# Replacements in a minibinder against an S100-A1-like protein

Target, protein S100-A1-like from Cheilinus undulatus: MDPMRDPSAMEFSVACIVGIFNRYSGGAESLTKCQAKDLLKAEMPELVEAADSREGFDALFDSLDCNDDGKICFPEFIQMVGFMATAFNEMFIRMQQQCGK

Starting binder, an 87-residue minibinder: SPASSYKRLVKRLKKLGLDSPVDQGLAQILFLLLQSDKEDDDQEKKIEVVIKTVKMFSNGATFEEMREYFKENGFLKIWERLERLIQ

Modelled complex:
Amino acid sequence: MDPMRDPSAMEFSVACIVGIFNRYSGGAESLTKCQAKDLLKAEMPELVEAADSREGFDALFDSLDCNDDGKICFPEFIQMVGFMATAFNEMFIRMQQQCGK
Amino acid sequence: SPASSYKRLVKRLKKLGLDSPVDQGLAQILFLLLQSDKEDDDQEKKIEVVIKTVKMFSNGATFEEMREYFKENGFLKIWERLERLIQ
Repeated sequence: MDPMRDPSAMEFSVACIVGIFNRYSGGAESLTKCQAKDLLKAEMPELVEAADSREGFDALFDSLDCNDDGKICFPEFIQMVGFMATAFNEMFIRMQQQCGK
Repeated sequence: SPASSYKRLVKRLKKLGLDSPVDQGLAQILFLLLQSDKEDDDQEKKIEVVIKTVKMFSNGATFEEMREYFKENGFLKIWERLERLIQ
């Protein structure tokens, strides 16, 4: 344990998201499509396990690339994560409301 | 192409007023999962399945109702992957 306070689970989670982005971007401001594909394939395998379908990945990445520069900046990446997390959260809430069926 | 398909999906959802953060996130998740089904490459069918499922979810449909809809369209295994993600 660090003699100073260890990061909270939330603080660690945020640091991990940033670290994962930078691992695949190599420290660049943006991911190329190939780097983004590598990130999703390695880090979200349940969601994209069969995503050897190059065209499905390209479709999502083209939609995320709001400024049409062929790359995914960190804010665009985090927006995708945020939308997915929002949908998962609503599904979890609804699943709990359907408990006992 | 898938790129064209996803843009059409987003446009149609927006026309239906299904463009909340929940709607967008669900559409992203379902579209990606459906692209893994290599036996059925009918992109328009996949778009329709996503749109209806987002609409069903927005209207309070149960998970069993949406699961049955995926099953009827030959996508039960895709729905089962979603179930594993949300357990």

The site was largely helical. Target L47, L60, M80, F83, M84, F88, M91 and M95 offered nonpolar surface, accompanied by charged E46, E49, E90 and R94 and polar S63 and Q98. The binder ran helix 2 across this site, with further contacts from helices 1, 3, 4 and 5.

All structures and binding outcomes here were computed, and none was measured in an assay. Each round was compared with the parent, the best design up to that point.

## Round 1: A61D+I86A

Versus the parent, the A61D+I86A variant was predicted to bind about equally well. In a binder loop, D61 lacked the backbone hydrogen bond that A61 had made to target R94. On helix 5, I86 had rested against target F88, M91 and F92, whereas the smaller alanine met M91 and M95. A new salt bridge between binder K38 and target D52 may have offset these losses. The starting design remained the parent.

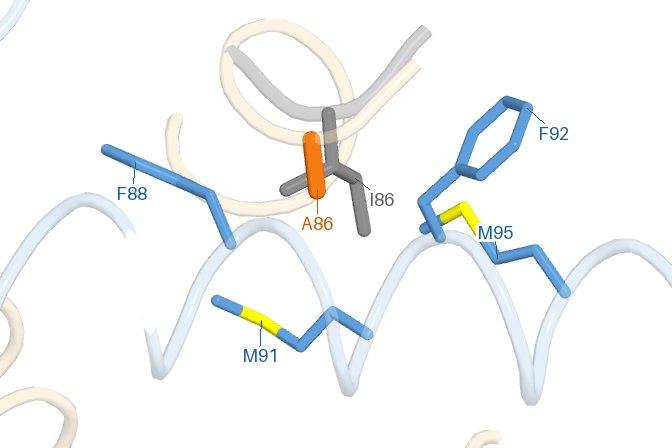
I86A beside target F88, M91, F92 and M95, with the old side chain gray, the new one orange and target residues blue. Only one of the repeated predictions is pictured each time, with dashes for its possible hydrogen bonds; only those that persist from model to model count as bonds in the text.

## Round 2: V22M+L32Y

Once V22M+L32Y was introduced, the modelled interaction weakened. Both positions lay on helix 2. M22 touched target E90 just as valine had, while Y32 kept leucine's contacts with target L47 and L60 and added V48. Binder Q28, however, lost target F83. The bulkier, more polar tyrosine may have fitted this nonpolar patch poorly, though the methionine could also have contributed. Neither was kept.

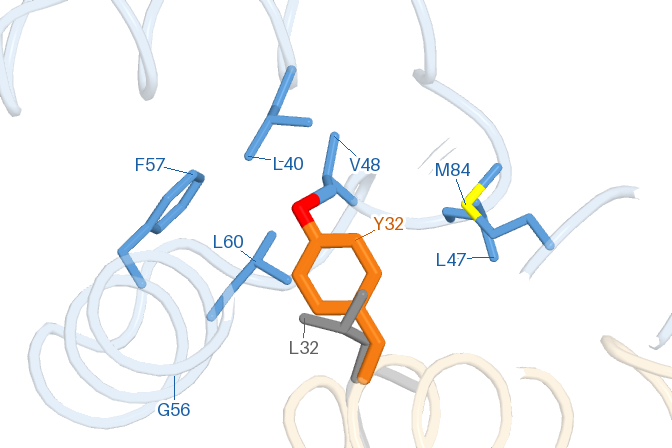
L32Y among target residues including L47, V48, F57 and L60.

## Round 3: Q28I+F57Y

Q28I+F57Y was favorable for predicted binding. On helix 2, Q28 had lain against target L60 and F83; isoleucine met M80, F83 and M84, a plausible match for a nonpolar side chain. On helix 3, Y57 preserved phenylalanine's packing with target E90, M91 and R94 and added hydrogen bonds to E90, R94 and the backbone of E90 and M91. Either replacement could explain the gain, and both entered the parent.

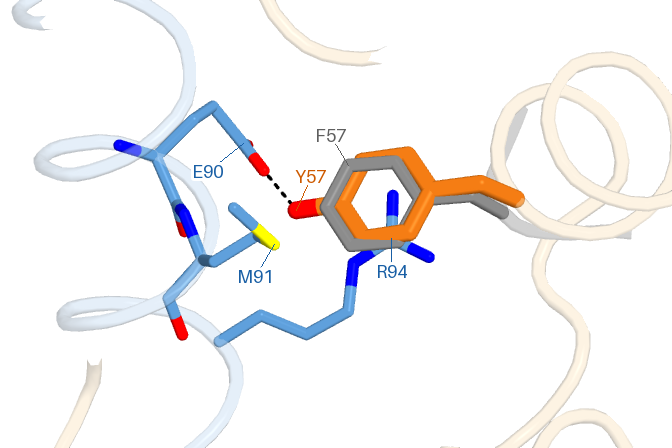
F57Y beside target E90, M91 and R94.

## Round 4: Y6L

Our calculations indicated that Y6L strongly disfavored complex formation. Leucine on helix 1 touched the same target residues as tyrosine: A59, L60 and S63. Elsewhere, binder I28 lost target M80 and binder K38 lost target A51. The broad tyrosine ring may have covered this surface better, but the contacts did not account for so large a drop. Y6 stayed.

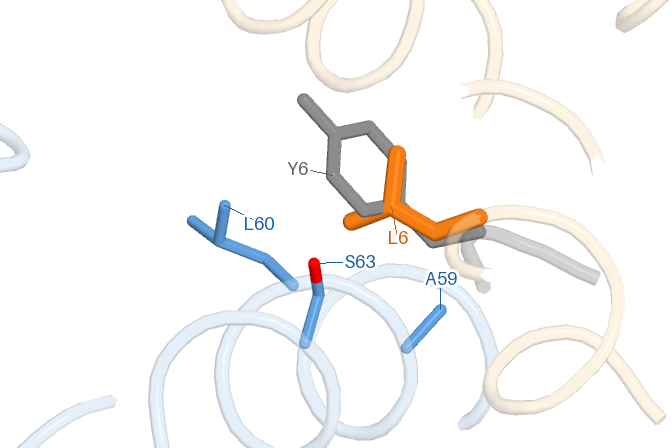
Y6L next to target A59, L60 and S63.

## Round 5: V10K

V10K was flagged for a possible affinity gain. Valine on helix 1 had made no lasting contact with the target, and the longer lysine just grazed target S63. A flexible, charged side chain may suit this polar edge, although such a light touch hardly explained the improvement. K10 joined the parent.

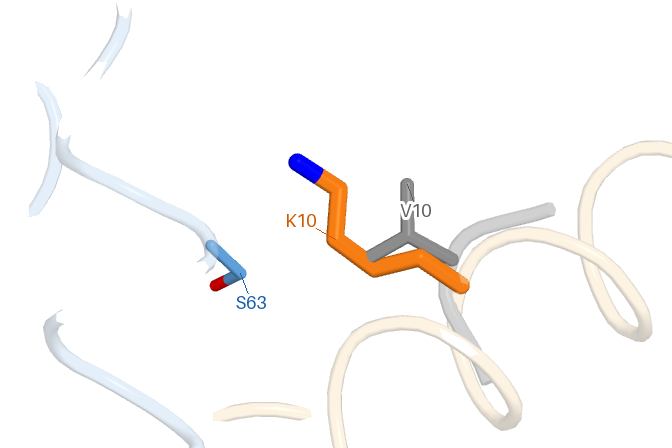
V10K near target S63.

## Round 6: E68K

As for E68K, it left predicted binding about unchanged. Neither glutamate nor lysine at this helix 4 position engaged the target consistently, which probably explains why reversing the charge mattered so little. The parent retained E68.

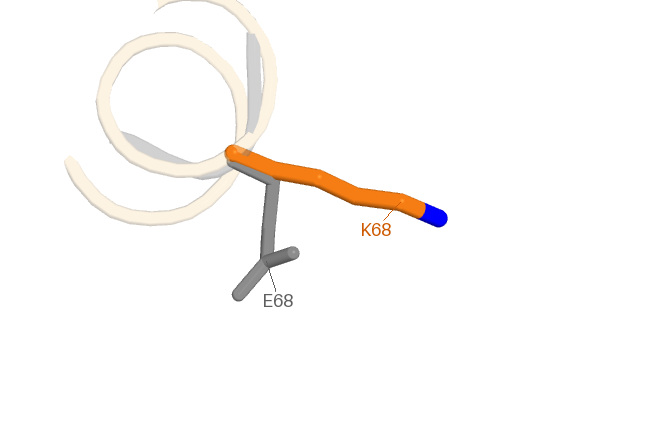
E68K, with no target residue near enough to be drawn.

## Round 7: Y6F

Versus the parent, the Y6F variant was probably the weaker binder. Phenylalanine maintained the helix 1 contacts with target A59, L60 and S63, while binder L32 lost target V48. The predicted penalty was smaller than with leucine, suggesting that the ring helped and the hydroxyl added something more, although no hydrogen bond was seen for it. Tyrosine was retained.

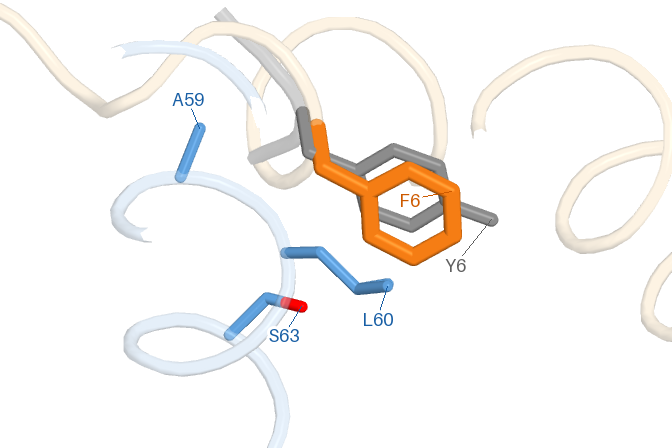
Y6F against target A59, L60 and S63.

## Round 8: L26K+S36N

With L26K+S36N introduced on helix 2, the computed interaction weakened. K26 kept leucine's contact with target M91 and formed a salt bridge with E90, but sat near positively charged R94. S36 had only brushed target E49 and A51; asparagine hydrogen-bonded to the backbone of L47 and E49. Meanwhile, binder I28 lost target M80 and binder L32 lost target V48. Charge repulsion and lost packing may have outweighed the new polar bonds. The pair was dropped.

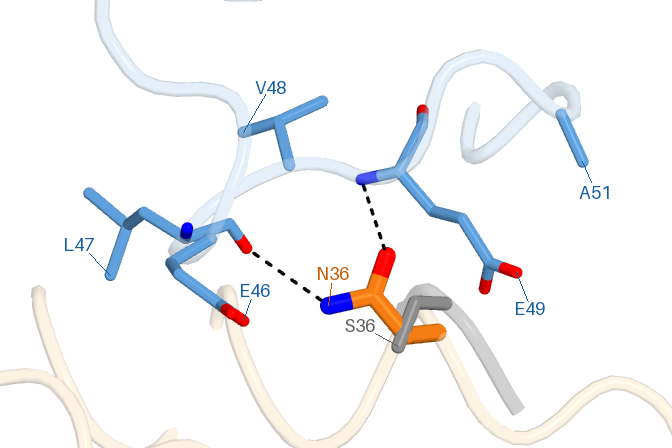
S36N beside target E46, L47, V48, E49 and A51.

## Round 9: F70Q

F70Q was unfavorable for modelled binding. Neither residue at this helix 4 position held a contact with the target, and the only loss was between binder K7 and target D62. Phenylalanine may have supported the binder's own fold, but the interface offered little explanation. F70 stayed.

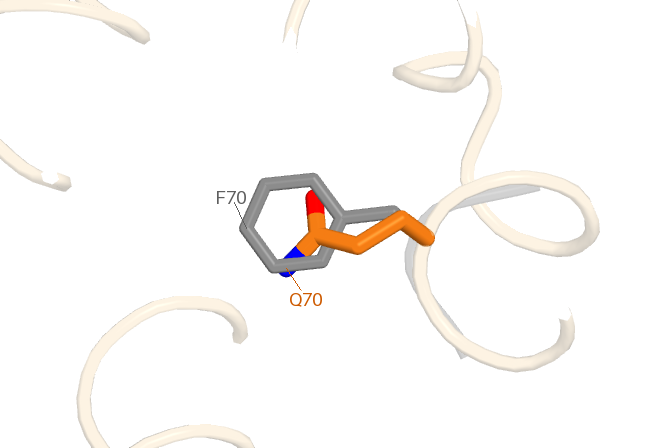
F70Q, with no target residue within drawing range.

## Round 10: F63L+L85F

Our calculations indicated that F63L+L85F strongly disfavored the complex. On helix 4, F63 had spanned target M91, R94, M95 and Q98. Leucine packed only with the methionines, though its backbone hydrogen-bonded to Q98. On helix 5, F85 met target E46, L47 and F88, as leucine had. Reduced coverage at 63, extra bulk at 85, or both could have been responsible. Neither was adopted.

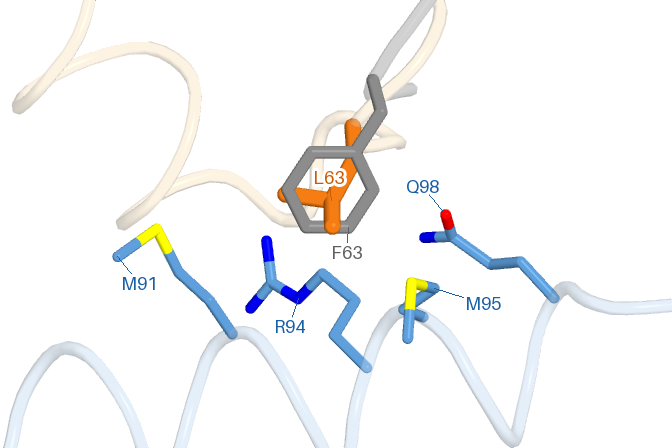
F63L facing target M91, R94, M95 and Q98.

## Round 11: L26K+R84L

L26K+R84L drew a flag for possible affinity loss. On helix 2, lysine again paired with target E90 close to R94, this time giving up leucine's contact with M91. On helix 5, R84L removed the salt bridge to target E46 and put nothing in its place. Both variants carrying K26 had fared worse, hinting that the neighboring positive charge was costly, but the lysine was never tested alone. The parent stood.

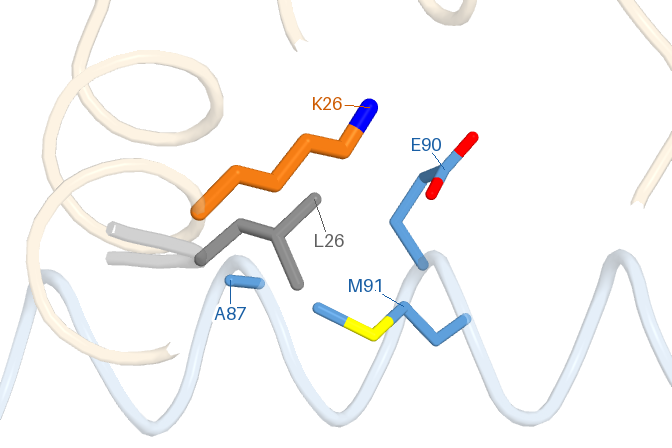
L26K near target A87, E90 and M91.

## Round 12: K38Y+F63I

Turning to K38Y+F63I, this pair hurt predicted binding. In a binder loop, K38 had skimmed target A50 and D52, whereas tyrosine leaned on A51. On helix 4, I63 behaved like L63, keeping target M91 and M95 and bonding to Q98 through its backbone, but losing the packing with R94 and Q98. The repeated pattern suggested that an aromatic ring covered this patch better, though both tests included another replacement. The pair was discarded.

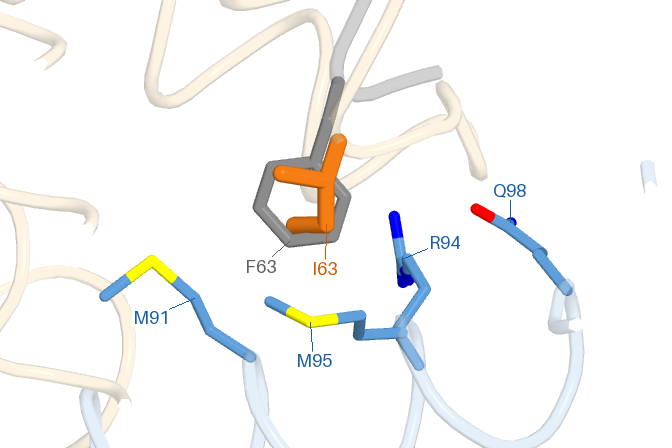
F63I alongside target M91, R94, M95 and Q98.

## Round 13: G25Q+L32I

Versus the parent, the G25Q+L32I variant was predicted to be a far weaker binder. It could not be placed reliably on the target, so its contacts were unknown. In the parent's helix 2, G25 lay just within reach of target F83, M84 and A87, and L32 nestled against target L47, V48, F57 and L60. Glutamine may have found no room, or isoleucine's branching near the backbone may have spoiled the fit. Neither was kept.

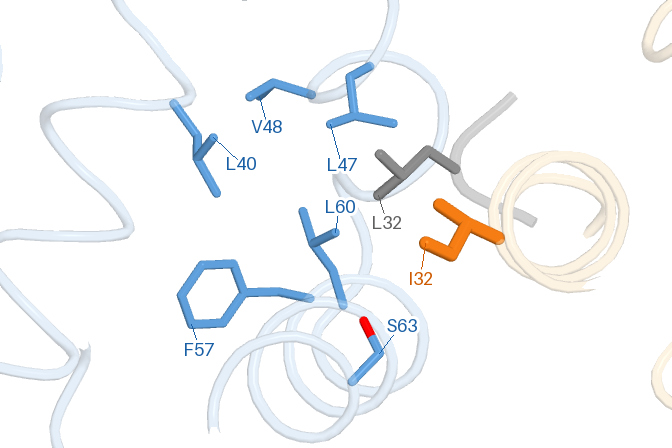
L32I with target residues including L47, V48, F57 and L60.

## Round 14: Y57F+I78A

Once Y57F+I78A was introduced, the modelled interaction strengthened. Restoring phenylalanine on helix 3 removed the hydroxyl's hydrogen bonds but preserved packing with target E90, M91 and R94 and the backbone bond to R94. Position 78 on helix 5 engaged the target as neither isoleucine nor alanine. Elsewhere, binder K10 gained a hydrogen bond to target S63, and binder R84 settled against target E46.

The hydroxyl thus seemed dispensable, pointing toward Q28I as the source of the round 3 gain without isolating it. The present gain could not be assigned to either replacement, and both passed into the parent.

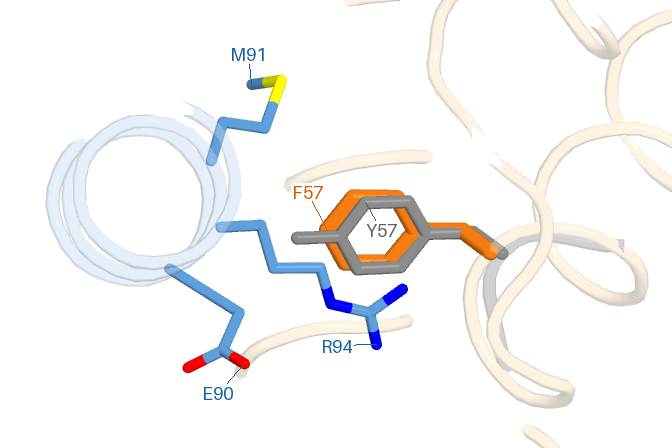
Y57F beside target E90, M91 and R94.

## Round 15: G25K+F57E

G25K+F57E was highly unfavorable for predicted binding, and no trustworthy arrangement of the complex emerged. Lysine on helix 2 put a long, charged chain where glycine had closely faced target F83, M84 and A87. Glutamate on helix 3 replaced the ring lying over target E90, M91 and R94 with a charge that could repel E90. Either might have disrupted the interface, and the parent was unchanged.

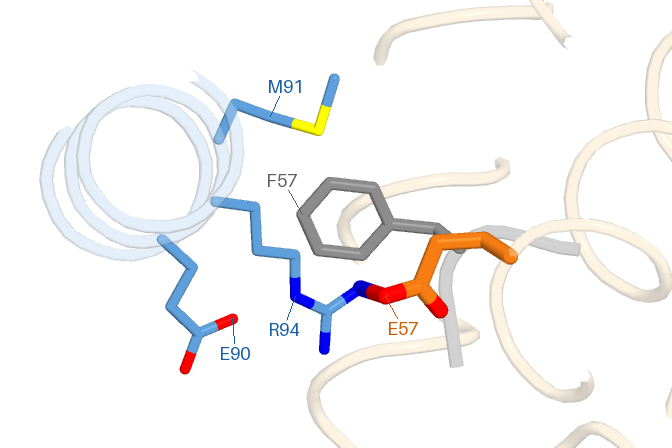
F57E with target E90, M91 and R94.

## Round 16: L32G

Our calculations indicated that L32G strongly disfavored complex formation. Leucine had filled the space against target L47, F57 and L60, whereas glycine scarcely reached L47 and L60. Binder Y6 also lost target A59 and L60. Removing the side chain probably left a cavity and may have loosened helix 2. Together with the tyrosine and isoleucine variants, this suggested a pocket suited to leucine, which stayed.

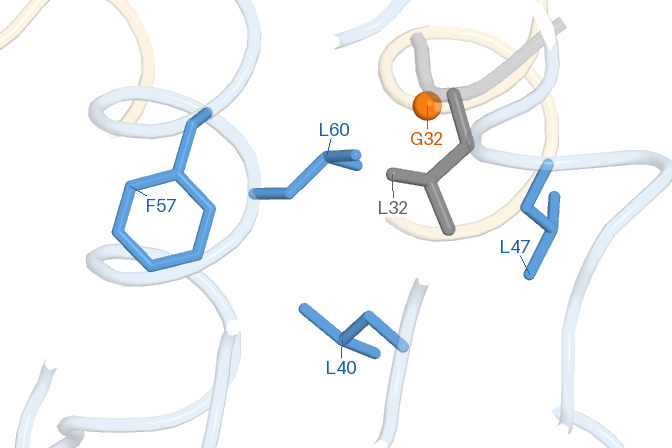
L32G among target L40, L47, F57 and L60.

## Round 17: F57D

F57D was flagged for a possible large affinity loss. Aspartate on helix 3 formed a salt bridge with target R94 but sat near negatively charged E90, and it lost the ring's packing with E90, M91 and R94. One ion pair apparently could not repay the lost coverage and added repulsion, a reading consistent with the glutamate variant. Phenylalanine was retained.

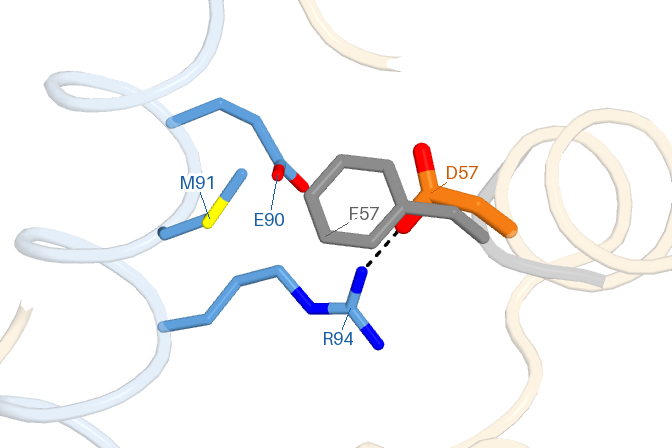
F57D between target E90, M91 and R94.

## The best design and what the predictions favored

The best design came from round 14 and was predicted to bind far better than the starting binder, with a confidently modelled interface. It carried V10K, Q28I and I78A, with position 57 back at phenylalanine.

Final sequence: SPASSYKRLKKRLKKLGLDSPVDQGLAIILFLLLQSDKEDDDQEKKIEVVIKTVKMFSNGATFEEMREYFKENGFLKAWERLERLIQ

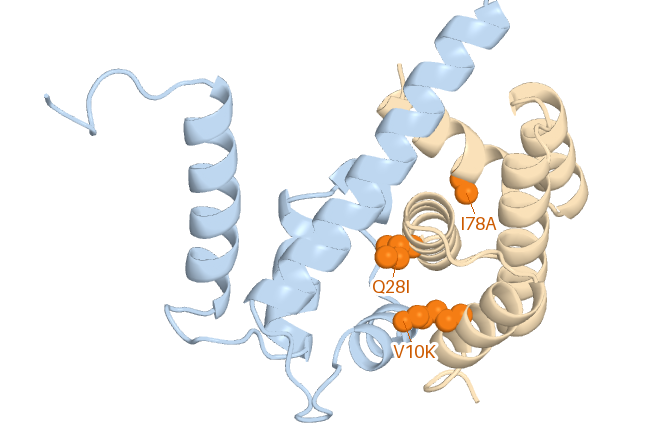
The whole final complex, with the target pale blue, the binder pale orange and side chains that differ from the start as orange spheres.

The predictions favored a closely fitted, nonpolar helix 2. Binder L32 sat against target L47, F57 and L60, I28 against target L60, M80, F83 and M84, and I29 against target M84 and F88. Glycine at 25 and leucine at 26 appeared the safer choices, although their alternatives were tested only in pairs.

Aromatic rings were favored on either side: tyrosine at binder position 6 over target A59, L60 and S63, phenylalanine or tyrosine at 57 over target E90, M91 and R94, and probably phenylalanine at 63, reaching target M95 and Q98. At the edges, binder K10 hydrogen-bonded to target S63, and binder R81 and R84 paired with target E49 and E46. Binder L85 and I86 covered target F88, though a variant with alanine at 86 was tolerated.

The predictions argued against reshaping L32, adding bulk at 25, shrinking the aromatic side chains, or making F70 polar despite its lack of target contact. They also disfavored trading nonpolar packing for a charge near target E90 and R94, where attraction to one came with closeness to the like charge of the other.